The target is an acyl-CoA thioesterase from a Tissierellia bacterium.

Target sequence: MIYQTTIEPRYAETDQMGIIYHANYIVWFEIARTKLMDIMDFDYAQVEAKGFFFPVLRMEARYHKPAVYGRAVSVSCLIPKYTGVRICYEYEVRDKATNELLVTGYSESGVTDKTMRVTNLARAYPEFDAAIREYRDKCLAYKQKKASE

Starting antibody Fv, numbered sequentially along each chain: VH: DVQLQESGPSLVKPSQTLSLTCSVTGDTFNLNLISWIRKFPGNRLEYMGYVDLDGTTNYNPSLKSRISITRDTSKNQYYLDLNSVTTEDTATYYCANNNSEYWGQGTLVTVSA VL: DIVLTQSPATLSVTPGNSVSLSCRASQSIYPYLHWYQQKSHESPRLLIKATSQRLSGIPSRFSGSGSGTDFTLSINSVETEDFGMYFCQQVYDESYTFGGGTKLEIK

Computed backbone of the complex, before any changes:
């Protein structure tokens, strides 16, 4: 099941043009990643308490149509690539009611200890590594099916 | 593909609670929410509400005080409860997936003494 | 409260001719309007989302347009399989109100 979360855009998140200020989508992407980890039973608080951290190395967003105050959105999060030391995410922001695509995003996160040294989850946290690989494989199968339509 | 099927009683007495189940089968990987819609005699449609994967609900304000939509994701079942029914709740009840792409066949519920 | 008024209530057409079905909203809701078809003894079927976006598998003879409060479903060269009820639905607010429907029938 593709994990996604509903976000109700807030007035405080708007810009002077009356649309959602572009930086807030980055926050929405983080909410979606956090939800994904919770559903996998590896919430960030637990994982960080065990000494594993995920600094963002790269963040991209593409703005097709604006989100607005008063329109609920769905934010989905896929993992198209994962190496044990790097996790890549793809995001989509869609109008909840119409499923219209508003924003797409991409990010890369490293896997580190608290001191920012690279750590390999396959060796250090094999249960979490397996969960990420399982979800990635489902994401790749979904994308392949969608591309063949 | 996804198949949806409504089930429950065909006759309910006034003042009771109408309880229906939507059972979902097939490829549910992209299934995100289930909506309930009803069709009254005379071909009038009414959106009732939805529940999504994370448990978020949305209810038609006209039904908000009487409606509950819940789910059991382990069974792929979605439930409609409508409290304090009257004869005006007689309708065919449908469940549908996100964006109303797939619909159940509908189940007629008659509310009468 | 958002009211959707569909007209005409019944539209008779000879197959091969083109028709337009109207849906008018009591306030501005563009583009948040969907169109559904429901044939006798069948479940509704979504045709057009967000005013003009035809769903995959829907024949190209169906098209939607609109602005503000006025919305149109157009069917070019009606086929015998197109007869039935047509409903508009607003998805602007949380009530997701349907219109009263237009019956498309053979002339």
């Amino acid at each position: 099941m593709i994990y996604q979360t509903t976000i109700e855009p807030r007035y405080a998140e708007t810009d002077q043009m009356g649309i959602i200020y572009h930086a807030n989508y980055i926050v929405w992407f983080e909410i979606a990643r956090t939800k994904l980890m919770d559903i996998m039973d590896f919430d960030y608080a637990q994982v960080e308490a065990k000494g594993f951290f995920f600094p963002v190395l790269r963040m991209e967003a593409r703005y097709h149509k604006p989100a607005v105050y008063g329109r609920a959105v769905s934010v989905s999060c896929l993992i198209p690539k994962y190496t044990g030391v790097r996790i890549c995410y793809e995001y989509e922001v869609r109008d909840k009611a119409t499923n219209e695509l508003l924003v797409t995003g991409y990010s890369e996160s490293g896997v580190t200890d608290k001191t920012m040294r690279v750590t390999n989850l396959a060796r250090a946290y094999p249960e979490f590594d397996a969960a990420i690989r399982e979800y990635r494989d489902k994401c790749l199968a979904y994308k392949q099916k969608k591309a063949s339509e | 593909d996804v198949q949806l099927q409504e089930s429950g009683p065909s006759l309910v007495k006034p003042s009771q609670t109408l309880s229906l189940t939507c059972s979902v089968t097939g490829d549910t990987f992209n299934l995100n929410l289930i909506s309930w819609i009803r069709k009254f005699p005379g071909n009038r449609l009414e959106y009732m509400g939805y529940v999504d994967l994370d448990g978020t609900t949305n209810y038609n304000p006209s039904l908000k005080s009487r409606i509950s939509i819940t789910r059991d994701t382990s069974k792929n079942q979605y439930y409609l409860d409508l409290n304090s029914v009257t004869t005006e709740d007689t309708a065919t009840y449908y469940c549908a997936n996100n964006n109303s792409e797939y619909w159940g066949q509908g189940t007629l519920v008659t509310v009468s003494a | 409260d958002i009211v959707l008024t569909q007209s005409p209530a019944t539209l008779s057409v000879t197959p091969g001719n083109s028709v337009s079905l109207s849906c008018r909203a009591s306030q501005s809701i563009y583009p948040y309007l969907h169109w559904y078809q429901q044939k006798s003894h069948e479940s509704p079927r979504l045709l057009i989302k967000a005013t003009s976006q035809r769903l995959s598998g829907i024949p190209s003879r169906f098209s939607g347009s609109g602005s503000g409060t006025d919305f149109t479903l157009s069917i070019n060269s009606v086929e015998t399989e197109d007869f039935g009820m047509y409903f508009c639905q607003q998805v602007y607010d949380e009530s997701y109100t349907f219109g009263g429907g237009t019956k498309l029938e053979i002339k």

All structures and effects described here are computational predictions for the binding interface, not measurements.

Predicted affinity after VL Y32E+H34I is greatly reduced. In the starting design, VL Y32 packs against target R71 and T98, while VL H34 hydrogen-bonds to the target A97 backbone and rests on T98. The variant has no reliable pose. Glutamate lacks the ring and isoleucine cannot form that bond, so either could be responsible. The starting sequence remains the working design.

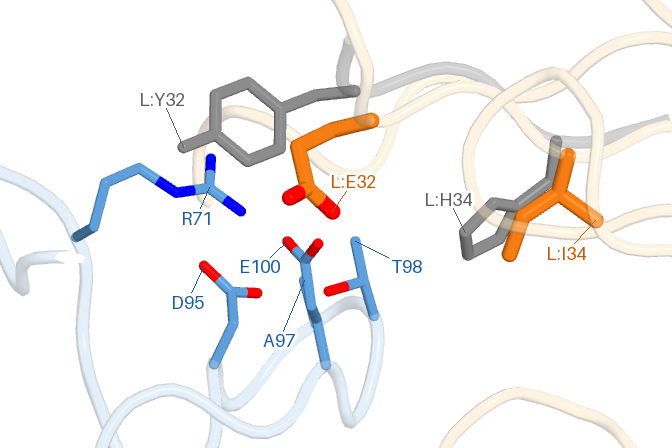
VL Y32E+H34I laid onto the earlier pose near target R71, A97 and T98, with old side chains gray, new ones orange and target residues blue. The close-ups each come from a single predicted structure, whose polar contacts are dashed; the text counts only contacts that most of the models share.

The computed binding call for VH L33Y+D54Y is a large loss. VH L33 only grazes target K96, and VH D54 lies lightly against target Q4, T5 and T6. With two tyrosines, no dependable pose emerges, perhaps because the rings need more room than these sites offer. Neither is kept.

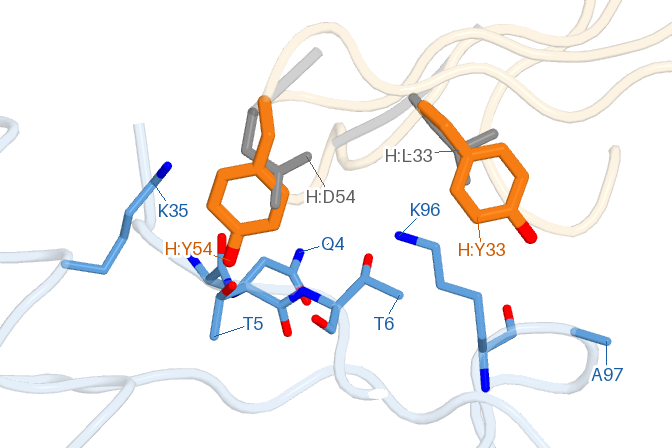
VH L33Y+D54Y laid onto the earlier pose near target Q4, T5, T6 and K96.

The binder carrying VH L33D+N99P is predicted to outperform the working design. VH D33 forms a salt bridge with target K96, which the leucine hardly reached. VH P99 packs on target T98 and N99, where the asparagine made only a glancing contact. VH D54 also gains a hydrogen bond and packing with target Y3, although VH D52 loses its bridge to K96 and VL Q53 its bond to target E100. Charge pairing and closer packing may both help. Both changes enter the working design.

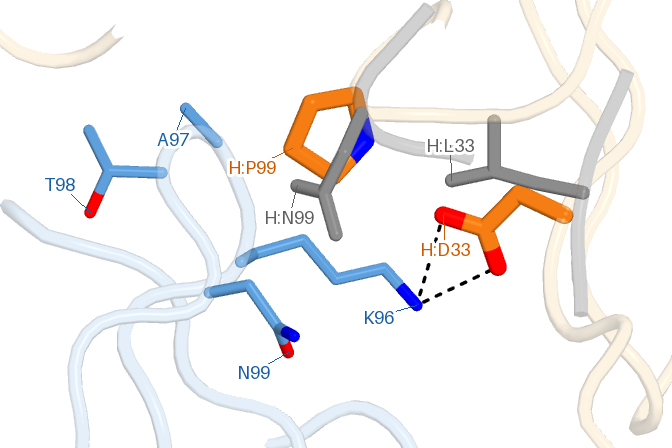
VH L33D+N99P with target K96, A97, T98 and N99.

There is reason to expect that VH F29N+L53Q makes binding stronger. VH F29 lay across target M1, I2, K138, C139 and Y142 and made a backbone hydrogen bond with I2. The smaller asparagine still packs on I2 and Y142 and bonds to the M1 backbone. VH Q53 retains the leucine's packing on target M1 and Y3 and adds a bond to the I2 backbone. The exposed backbone at the target's N-terminus seems to suit amide side chains. Both are carried forward.

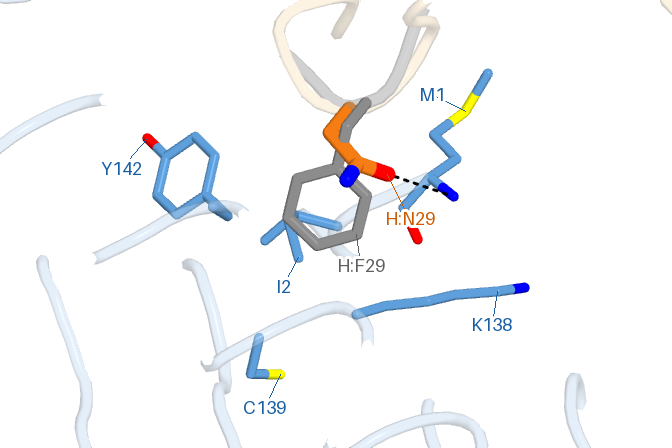
VH F29N with target M1, I2, K138, C139 and Y142.

Modelled affinity after VH L31I + VL K49H is sharply reduced. VH residue 31 still just brushes target M1, and VL H49, in the framework, keeps the lysine's hydrogen bond to the target T98 backbone. VH N32 gains packing on target Q4, while VH Q53 loses its bond to I2. These small shifts do not explain so large a drop. The working design stands.

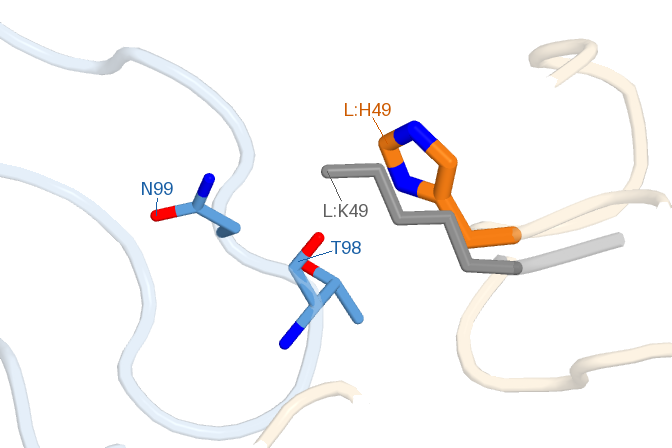
VL K49H beside target T98 and N99.

For VH D33N + VL Y96D, the predicted binding call is a heavy loss. The first change removes the charge that pairs with target K96. The second replaces a ring at the edge of target A97 with an acid. No trustworthy pose results. Losing the salt bridge is a plausible cause, but the VL change could matter as much. Both are dropped.

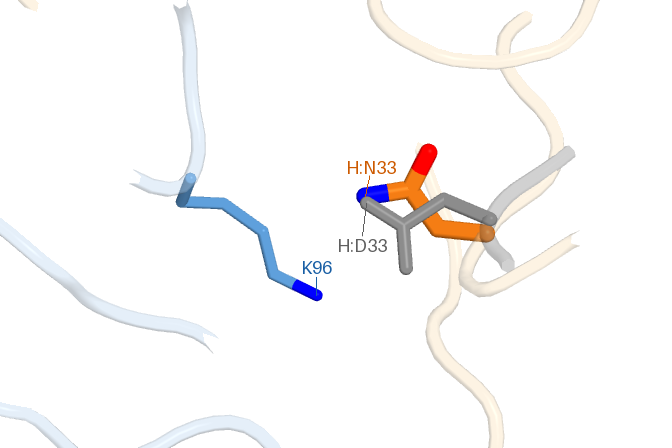
VH D33N laid onto the earlier pose beside target K96.

With VH L31V+D52L, the binder is expected to fall far short of the working design. VH L31 has little contact with target M1, but VH D52 hydrogen-bonds to target T6, which a leucine side chain cannot do. The variant cannot be placed with confidence, possibly because a hydrocarbon now faces a polar patch. It is set aside.

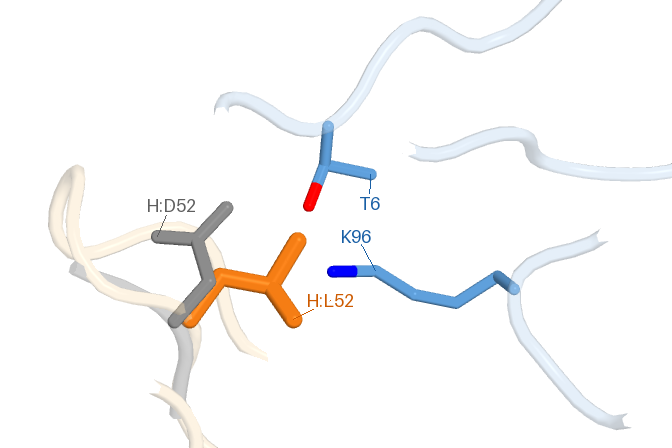
VH D52L laid onto the earlier pose near target T6 and K96.

VL Y32W+H34Q is expected to make binding much weaker. The tryptophan keeps the tyrosine's packing on target R71 and T98 and extends to D95. The glutamine, however, loses the histidine's bond to the target A97 backbone and scarcely meets A97 or T98. VL A50 also comes off T98. New hydrogen bonds from VH Q53 to the target Q4 backbone and from VL Q53 to E100 apparently cannot offset the looser hold on this loop. Neither change stays.

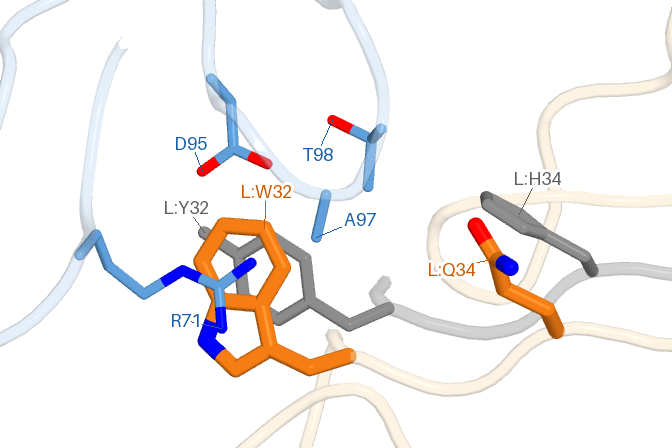
VL Y32W+H34Q with target R71, D95, A97 and T98.

Computed affinity after VH L31G + VL Y32Q is reduced. VL Q32 still packs on target R71 but no longer on T98, and VH G31 skims target Q4 instead of M1. VH Q53 gains a bond to the Q4 backbone, but VH D27 loses its salt bridge to target K145 and VH N29 its bond to M1. Glycine may loosen CDR-H1, while glutamine covers less surface than tyrosine. The working design is unchanged.

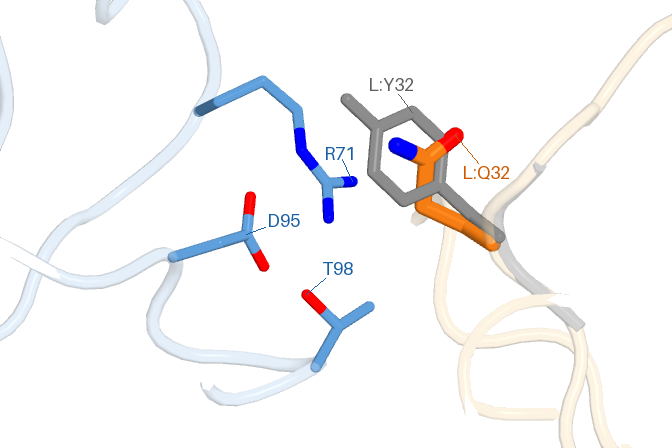
VL Y32Q with target R71, D95 and T98.

The modelled binding call for VH D52E + VL Y96I is a large loss. VH E52 keeps the hydrogen bond to target T6 and adds a salt bridge to K96, while VL I96 gives up the tyrosine's faint contact with target A97. Nearby, VH D54 loses its bonds to target Y3 and T5 and its packing on Y3. The longer acid may displace CDR-H2, costing more than the bridge and small gains elsewhere return, though the VL change cannot be excluded. Both are discarded.

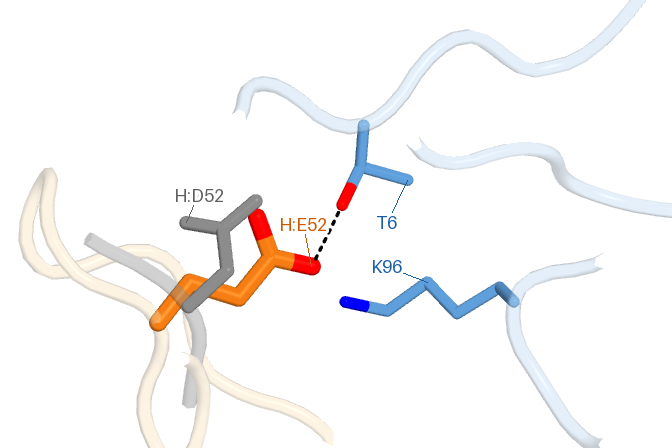
VH D52E with target T6 and K96.

The variant carrying VH L31I+Q53W is predicted to underperform the working design. VH residue 31 remains marginal at target M1. The tryptophan adds packing on target Q4 and I39 and bonds to the backbone of Q4 instead of I2. VH N32 and D52 gain contacts too, but VH D54 again loses its hold on target Y3, which may outweigh the added surface. Neither change is adopted.

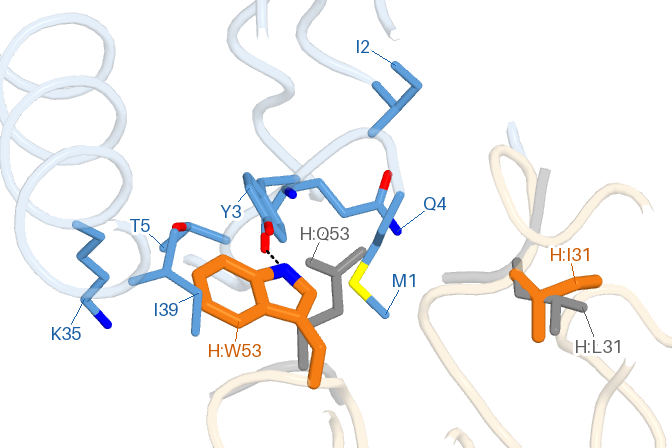
VH L31I+Q53W with target M1, I2, Y3, Q4 and I39.

There is reason to expect that VL Y32F+K49E leaves binding far weaker. Phenylalanine preserves the ring that lay on target R71 and T98 but lacks the hydroxyl. Glutamate reverses the charge at VL 49 and cannot donate the lysine's hydrogen bond to the T98 backbone. No reliable pose is found. The charge reversal is the more drastic change, but it is not tested alone. The working design stays.

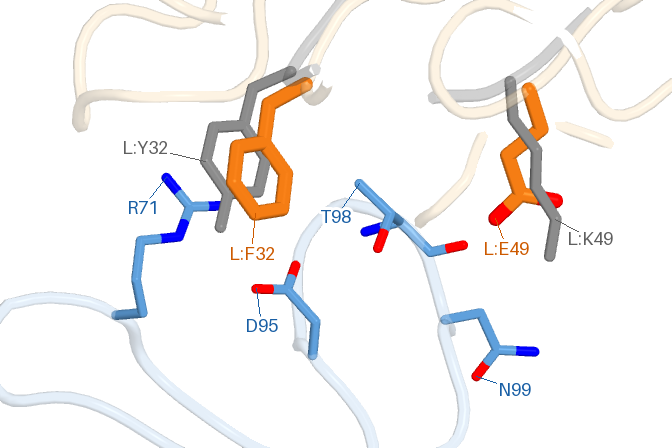
VL Y32F+K49E laid onto the earlier pose near target R71, D95, T98 and N99.

Predicted affinity after VH L31T+Y50D is improved. VH T31, like the leucine, hardly touches target M1. VH Y50 packed on target K96, whereas the aspartate makes only light contact. VH N29 moves its bond from the M1 backbone to that of I2, and VH N32 gains an I2 backbone bond as VH Q53 loses one. The contacts give no clear explanation, though more negative charge near K96 may help. Both changes join the working design.

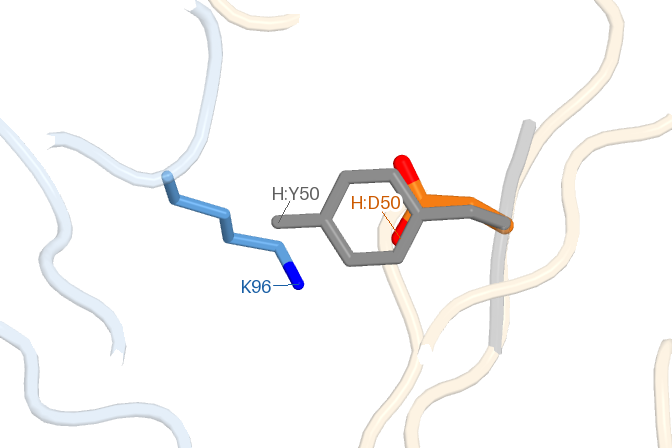
VH Y50D beside target K96.

The computed binding call for VH N30V+T56K is a gain. VH residue 30 has no lasting target contact before or after. VH T56 had none either, but the longer lysine packs on target T6 and forms a salt bridge with E8, the likeliest source of the gain. The I2 backbone bond also passes from VH N32 back to VH Q53. Both changes are retained.

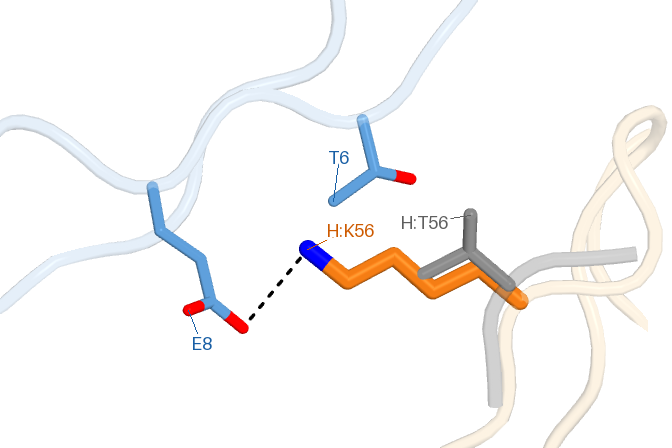
VH T56K with target T6 and E8.

Carrying VH N32L + VL Q53T, the binder is predicted to trail the working design by a wide margin. VH N32 hydrogen-bonds to and packs on target Q4, and the leucine does neither. VL T53 loses only a faint contact with target E100. VH N29 and Q53 both lose their bonds to the I2 backbone, suggesting that the asparagine helps seat the target's N-terminal stretch. The variant is dropped.

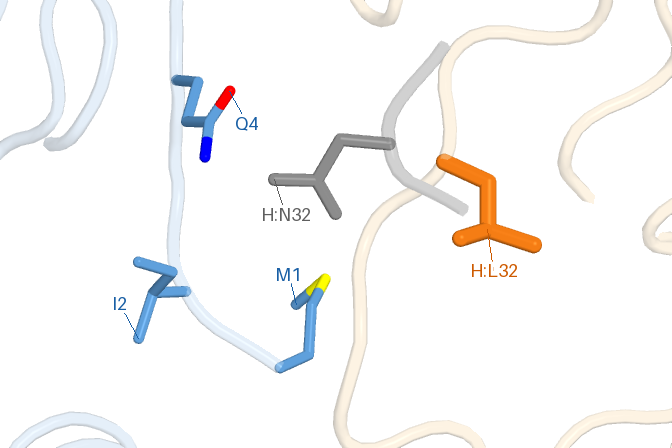
VH N32L near target M1, I2 and Q4.

VH N29K+N32Y is expected to make binding much weaker. VH K29 leaves target I2 and Y142 for a salt bridge with E134 and packing on K138. VH Y32 abandons target Q4 for M1. The VH D27 bridge to K145 goes, as does packing by VH Q53 on M1 and VH D54 on Y3. The larger side chains appear to shift the binder out of its polar network. Neither is kept.

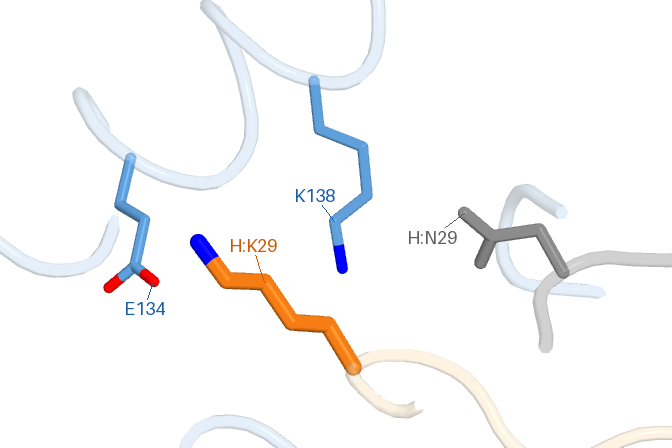
VH N29K with target E134 and K138, the old binder laid onto the new pose.

Modelled affinity after VH T31I + VL E94L is reduced. Neither position contacts the target steadily, before or after. VH K56 trades its salt bridge with target E8 for a bond to the T6 backbone, and VH N29 switches its bond from I2 to M1. Any effect is probably indirect, through loop shape or charge. The working design stands.

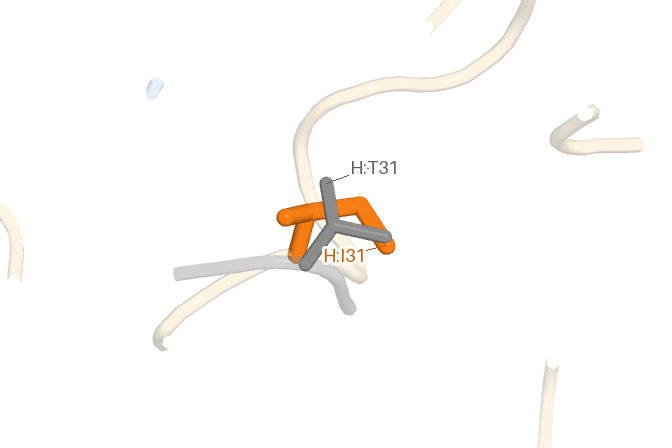
VH T31I, with no target residue close enough to be drawn.

The best design overall carries VH F29N+N30V+L31T+L33D+Y50D+L53Q+T56K+N99P with the original VL, and is predicted to bind far better than the start.

Final sequence: VH: DVQLQESGPSLVKPSQTLSLTCSVTGDTNVTNDISWIRKFPGNRLEYMGDVDQDGKTNYNPSLKSRISITRDTSKNQYYLDLNSVTTEDTATYYCANNPSEYWGQGTLVTVSA VL: DIVLTQSPATLSVTPGNSVSLSCRASQSIYPYLHWYQQKSHESPRLLIKATSQRLSGIPSRFSGSGSGTDFTLSINSVETEDFGMYFCQQVYDESYTFGGGTKLEIK

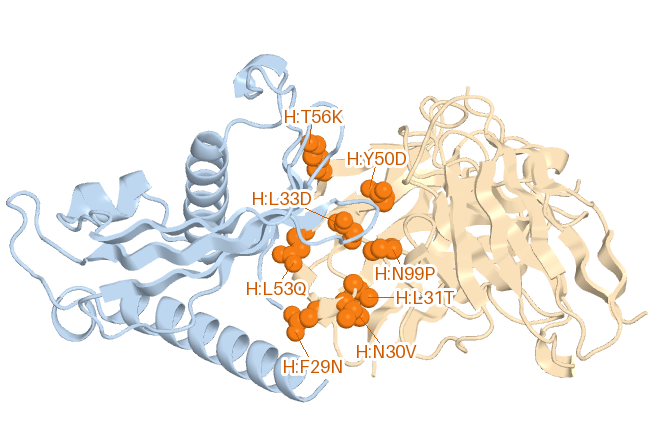
The final complex, with the target pale blue, the binder pale orange and side chains that differ from the start as orange spheres.

The predictions favor a largely polar VH surface with matched charges. In the confidently modelled final complex, aspartates at VH 33 and 50 both pair with target K96, whose backbone bonds to VH N98. VH D27 pairs with target K145, VH D54 with K35 and VH K56 with E8. Along the target's first six residues, the favored partners are amides at VH 29, 32 and 53 and short acids at VH 52 and 54. The target's A97–N99 loop is held by proline at VH 99 and the original VL Y32, H34, K49, A50 and V91, while the backbones of VL 91 and 92 bond to target R71.

The predictions disfavor replacing VL Y32, H34 or K49, putting bulky or hydrophobic residues in place of the polar ones in CDR-H1 and CDR-H2, and adding contacts at the expense of VH D54's hold on target Y3. Because every variant combines two changes, these preferences for single positions remain inferences.